Q: The target is a glutaredoxin from Actinomycetes.

Target sequence: MAGEADEVRVYWRPGCPFCYALRLGLRLRRLPLPLRETNIWEDASAAGRVREITGGDETVPTVVVGSTTMVNPRPGAVVAAARSAC

Starting nanobody, numbered sequentially: QVQLQESGGGLVQPGGSLRLSCAASGRTEGITTASWFRQAPGKEREFVAVANLITGRLFYADSVQGRFTVSRDDAKNTVYLQMNSLKPEDTAVYYCAILKRLAPHIFHRYWGQGTQVTVSS

This is the structural model for those sequences.
Amino acid sequence: MAGEADEVRVYWRPGCPFCYALRLGLRLRRLPLPLRETNIWEDASAAGRVREITGGDETVPTVVVGSTTMVNPRPGAVVAAARSAC
Amino acid sequence: QVQLQESGGGLVQPGGSLRLSCAASGRTEGITTASWFRQAPGKEREFVAVANLITGRLFYADSVQGRFTVSRDDAKNTVYLQMNSLKPEDTAVYYCAILKRLAPHIFHRYWGQGTQVTVSS
């Protein structure tokens, strides 16, 4: 069964220029799923999920859409993944 | 694409040990991490451990640090979870998961079916 997604989850941190660029790029796009943004410095559980994804570090921005995970993606890649998952 | 089969679960007394296995088959090229999760009844699935298969780094949840160890046998495409000093709160269905790289920055997660671990006094 292909994974079905109910959100676009963006993990980010303060001071990360790539995070700001991605978050802005996504807010300017028509996403077919709700955009959820999580500041990993304010959420230890989320930081742990990023470490699990990356195999031990807290690399951001990291985006999860259903079963698809993207590290430092461009907004277009995120939109494509979201459209495929809905 | 990729199938994951967990095995090794069972019933064990507190203080005992079990070794779980996760065998990958199918299109296994490009797997970058292998991880273990668990889910107790009525609770959310939680992270247990991860192996970065590229760098060899291991990372564990605080609740299992020092008691659980991840290892692997690359020739068999198999990852193991050695669980020692087991406690009743370790009772759960344990799931194996992997990330497979599909493109330079895009990964897909695959899940196994789960294996039951019961620790009862």

A: All structures and binding effects here come from computation, not experiment.

Q: The starting nanobody is the template. In its CDR3, H108 rests against target S67, while R109 forms a salt bridge with target E52 and a backbone hydrogen bond with S67. Would H108T/R109N hurt binding?

A: Yes, predicted binding suffers, and no reliable pose emerges. Asparagine cannot keep the salt bridge, which may contribute, though the two mutations cannot be separated.

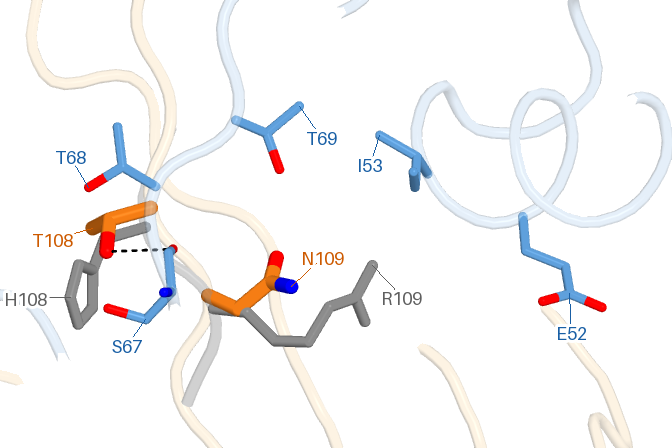
H108T/R109N near target E52, S67 and T68, with old side chains gray, new ones orange and target residues blue. In every panel, a dashed line is a polar contact in that particular model; the text counts only contacts that most of the models share.

Q: Binder R57, in CDR2, grazes target G55. How does R57F/R109S rank against the template?

A: Below it in predicted binding, with no dependable placement. Serine probably offers too little to replace arginine beside target E52, although R57F could also be responsible.

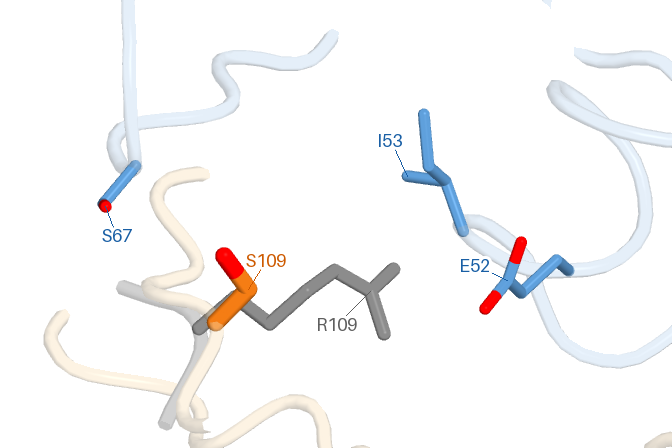
R109S beside target E52, I53 and S67.

Q: Binder F59, in CDR2, lies against target R51. Characterise F59L/H108Q.

A: Predicted binding improves, and this becomes the template. L59 keeps the R51 contact, while Q108 hydrogen-bonds to target S67, including its backbone, and T68. Binder R57 also gains a salt bridge with target D57. Glutamine's flexible amide plausibly suits these hydroxyl-bearing residues, but leucine may share the credit.

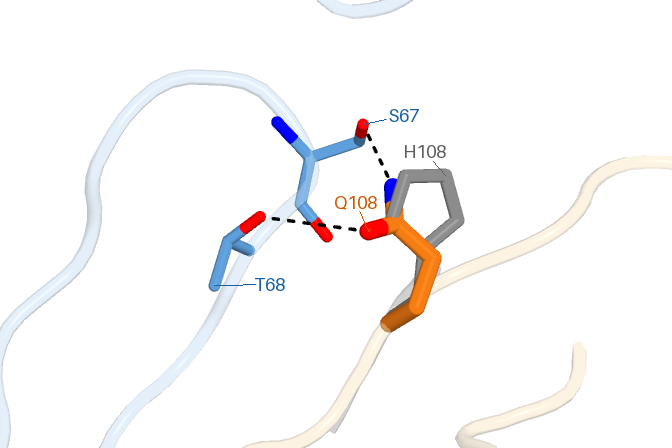
H108Q beside target S67 and T68.

Q: In CDR3, I106 touches target M70, and F107 lies across target T69 and V71, pairing backbones with T69. Would I106D/F107L weaken binding?

A: Yes, severely, in the prediction, and the pose becomes uncertain. A carboxylate is probably a poor partner for the nonpolar methionine side chain.

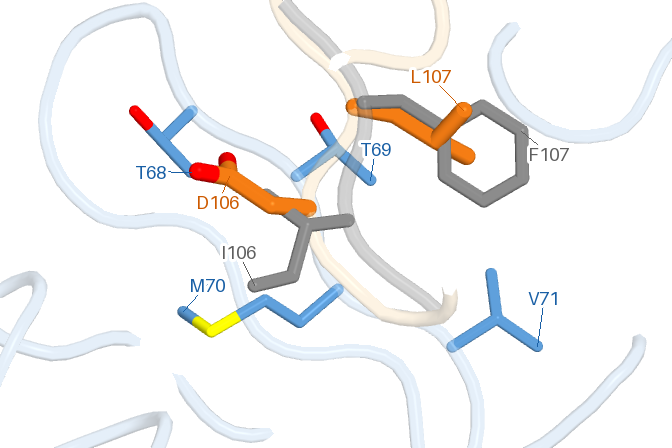
I106D/F107L laid onto the template's pose, near target T69, M70 and V71.

Q: Where does L59V/I106Y rank, changing the binder's contacts with target R51 and M70?

A: Far below the template in modelled binding, with no convincing pose. Tyrosine may be too bulky beside M70, or the shorter valine may fit poorly against R51.

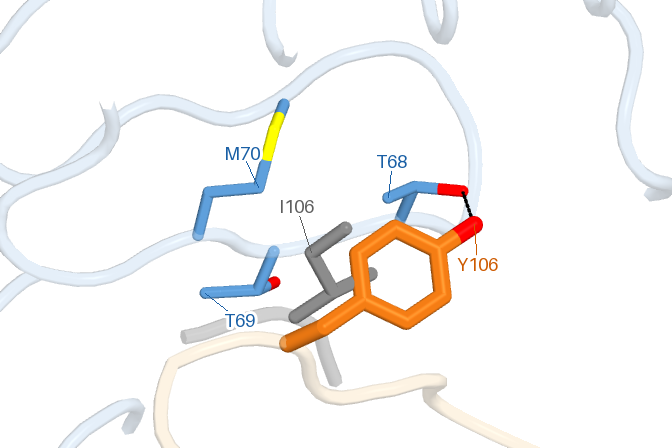
I106Y near target T68, T69 and M70.

Q: In this template, binder L59 touches target R51, and R109 holds only its backbone bond to target S67. What is the outcome of L59D/R109K?

A: Predicted binding is badly impaired, and the placement is unresolved. Aspartate near an arginine and lysine replacing arginine both look reasonable, so the contacts leave this unexplained.

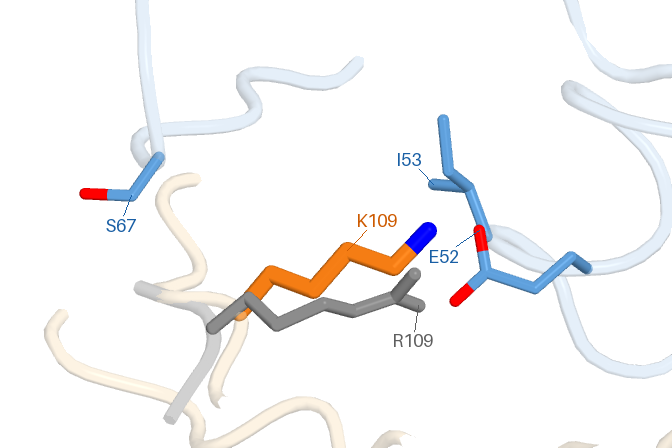
R109K near target E52, I53 and S67.

Q: Would binding suffer with L59S/F107G, removing the binder's leucine from target R51 and its phenyl ring from target T69 and V71?

A: No, it is predicted to improve greatly, making this the template. S59 hydrogen-bonds to R51. G107 keeps the backbone pairing with T69 and adds another hydrogen bond to it. Binder F37 and V50 now touch target E52, and binder F47 reaches target G48. The R57 salt bridge goes, as do hydrogen bonds from binder N52 and H105 to the backbones of target T54 and V71. Smaller side chains may let the nanobody settle more snugly, though neither mutation is isolated.

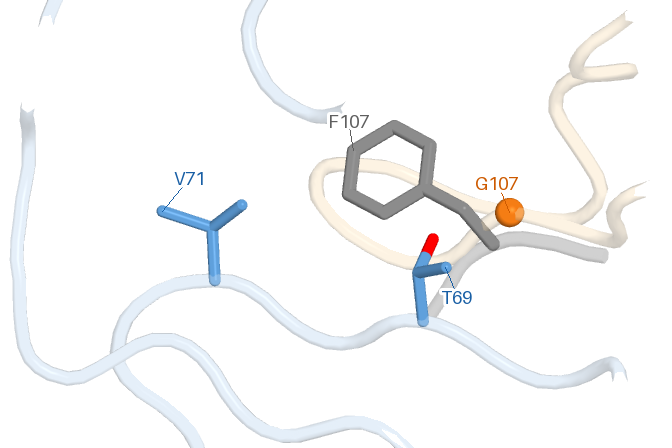
F107G beside target T69 and V71.

Q: Binder S35, in CDR1, just brushes target E52, and G107 bonds to target T69. How does S35R/G107N compare with the template?

A: It falls far below in predicted binding and lacks a trustworthy pose. Arginine might attract E52 yet be too large for that space, and asparagine could disturb the new fit along T69.

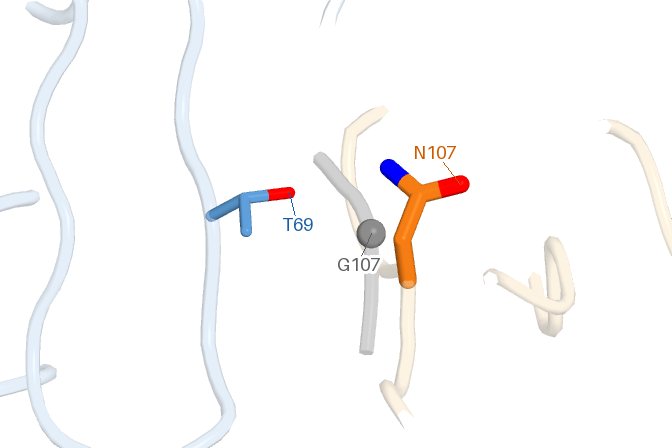
G107N laid onto the template's pose, beside target T69.

Q: Binder T33, in CDR1, hydrogen-bonds to the backbone of target E52, and Q108 to target S67. Characterise T33I/Q108P.

A: Modelled binding is heavily impaired, with no clear pose. Neither new side chain can form those bonds, and proline may also distort the CDR3 stretch that pairs with the target.

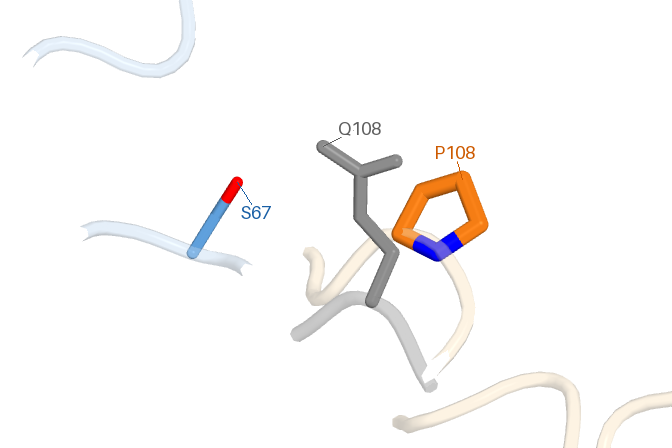
Q108P laid onto the template's pose, beside target S67.

Q: Binder I106 touches target M70, while R109 again bridges to target E52 and pairs with the S67 backbone. Would I106V/R109L cost binding?

A: No, predicted binding improves, and this is the new template. V106 still meets M70. L109 gives up the salt bridge but keeps the backbone bond and nestles against S67 and T69, suggesting that nonpolar packing can replace charge here.

Binder S35 now presses on E52, and binder E44 meets target S45, though close to the like-charged target D43. Binder V50 leaves E52, and binder N52 and R57 lose hydrogen bonds to the backbones of target G55 and G56.

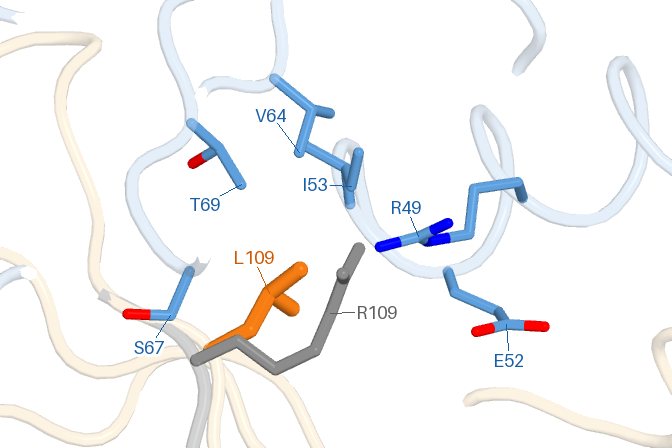
R109L among target E52, I53, V64, S67 and T69.

Q: Binder V50, in CDR2, sits against target G55, and L109 against target S67 and T69. How should V50Y/L109D rank?

A: Far below the template, by prediction, with no reliable placement. Tyrosine may crowd the close approach to G55, while aspartate would replace leucine's packing with a negative charge near target E52.

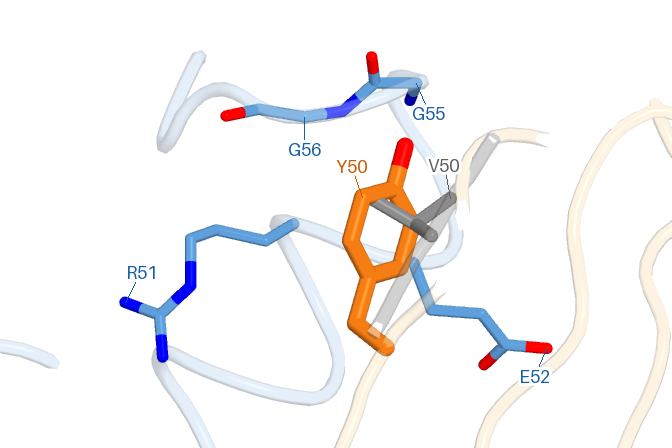
V50Y near target R51, E52, G55 and G56.

Q: Binder E29 in CDR1 and P104 in CDR3 make no lasting target contact. What does E29D/P104E do?

A: Predicted binding is essentially unchanged, so the template stays. Neither replacement engages the target, which probably explains the tolerance.

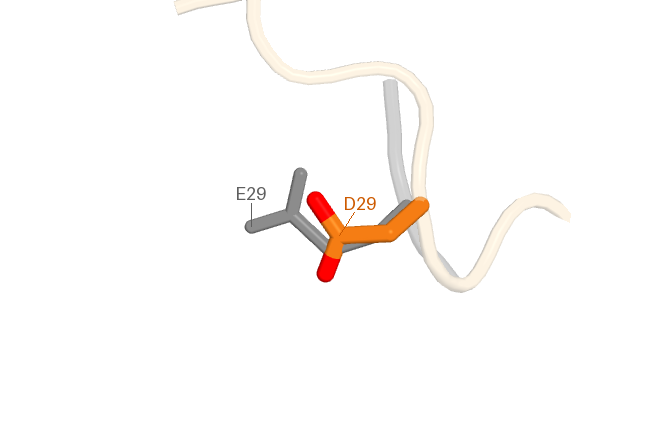
E29D, with no target residue close enough to draw.

Q: Binder Y110, in CDR3, also lacks a steady contact. Would E29D/Y110F harm binding?

A: No, it is expected to hold steady, and the template is kept. Both positions remain disengaged, so the tyrosine hydroxyl seems dispensable.

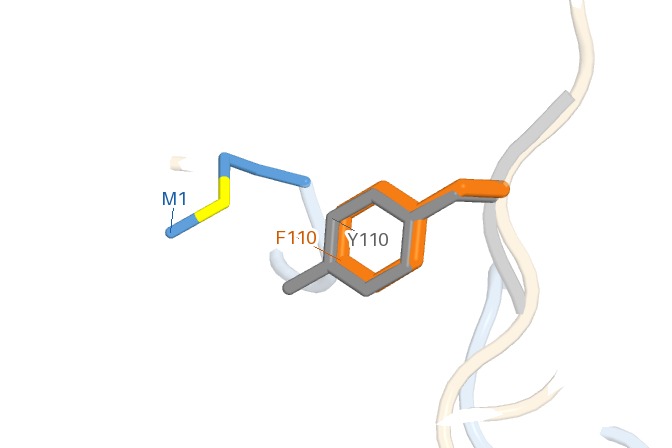
Y110F, from E29D/Y110F, near target M1.

Q: How does P104E/Y110F rank, pairing two of those binder positions?

A: About level in modelled binding, leaving the template in place. Again neither residue makes a stable contact, consistent with both lying outside the interface.

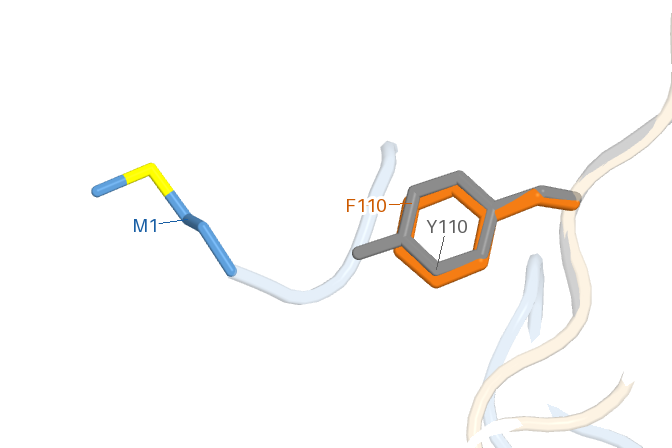
Y110F, from P104E/Y110F, near target M1.

Q: Binder N52, in CDR2, rests on target G55, and Q108 hydrogen-bonds to target S67. Characterise N52T/Q108H.

A: Predicted binding is sharply impaired, and the pose is uncertain. Histidine was accommodated in the starting design, so either it suits the present fit less well or branched threonine sits badly against G55.

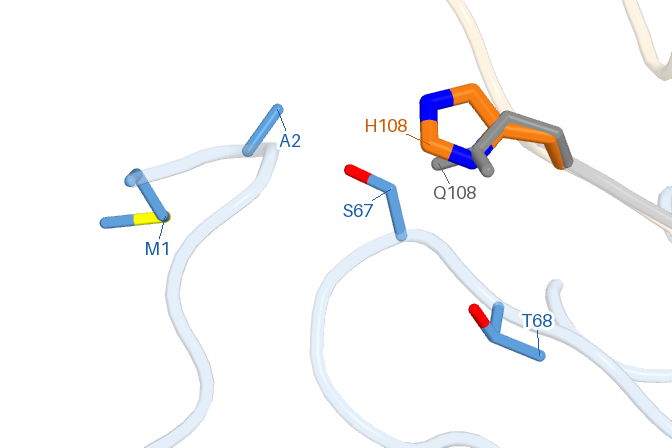
Q108H near target A2, S67 and T68.

Q: Binder S59 now only skims target R51, G55 and G56, while G107 bonds to target T69. Would S59L/G107S reduce binding?

A: Yes, a large loss is predicted, with no dependable pose. An earlier template tolerated leucine at 59 with phenylalanine at 107, so size alone is no explanation. The present arrangement may depend on glycine's backbone freedom or on a small residue at 59.

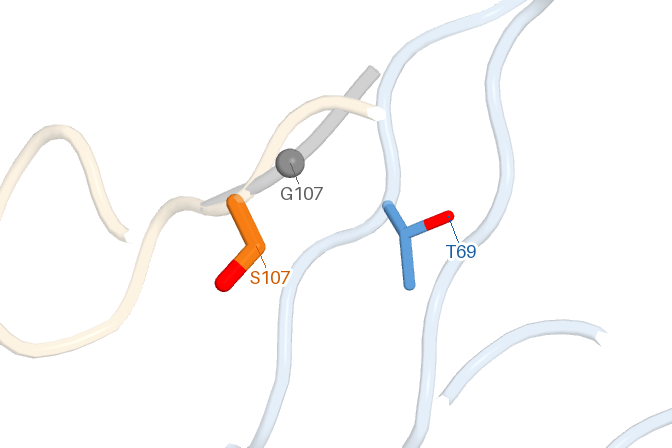
G107S beside target T69.

Q: Binder L99, in CDR3, lies against target I53 and T69, whereas Y110 has no steady partner. Where does L99D/Y110W rank?

A: Far below the template in predicted binding, without a convincing placement. Putting a charge against nonpolar I53 is the likelier cause, although tryptophan's bulk cannot be excluded.

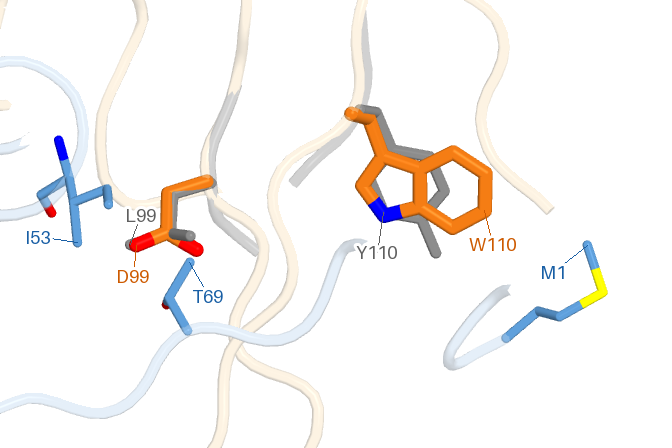
L99D/Y110W laid onto the template's pose, near target M1, I53 and T69.

Q: Which design is best overall?

A: The template carrying F59S/I106V/F107G/H108Q/R109L. It is predicted to bind far better than the start, with a confidently modelled interface.

Its sequence: QVQLQESGGGLVQPGGSLRLSCAASGRTEGITTASWFRQAPGKEREFVAVANLITGRLSYADSVQGRFTVSRDDAKNTVYLQMNSLKPEDTAVYYCAILKRLAPHVGQLYWGQGTQVTVSS

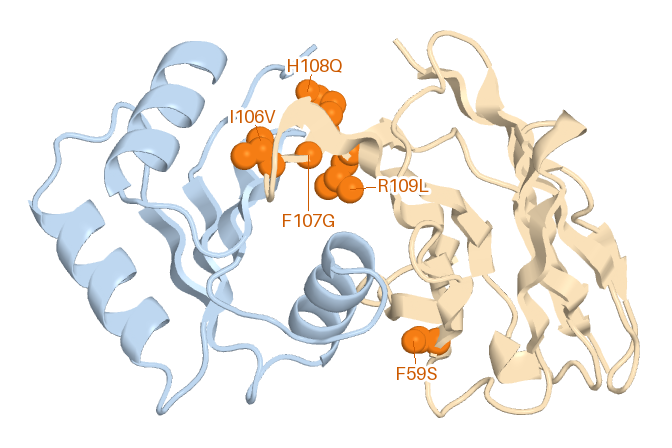
The final complex, with the target pale blue, the binder pale orange and side chains that differ from the start as orange spheres.

Q: What does this target want from a binder?

A: The predictions favor a CDR3 that runs alongside the target's strand, with the backbones of binder H105, G107 and L109 bonding to target V71, T69 and S67. They favor a modest aliphatic residue at 106 against target M70, glycine at 107, glutamine at 108 for hydrogen bonding to S67, and leucines at 99 and 109 to cover target I53 and T69.

The neighbouring target helix is held by binder T33 and S35 and by framework residues: F37 and F47 pack against it, R45 forms a salt bridge with target E52, and the Y60 backbone bonds to target R51. Compact V50 and N52 meet target G55, and serine is favored at binder 59.

Binder positions 29, 104 and 110 tolerate the D, E and F substitutions tried there. The predictions argue against aspartate at 99, 106 or 109, bulk at 35, 50 or 106, proline at 108, and replacing G107 once the interface has settled around it. Because every mutation came with a partner, these preferences remain inferences.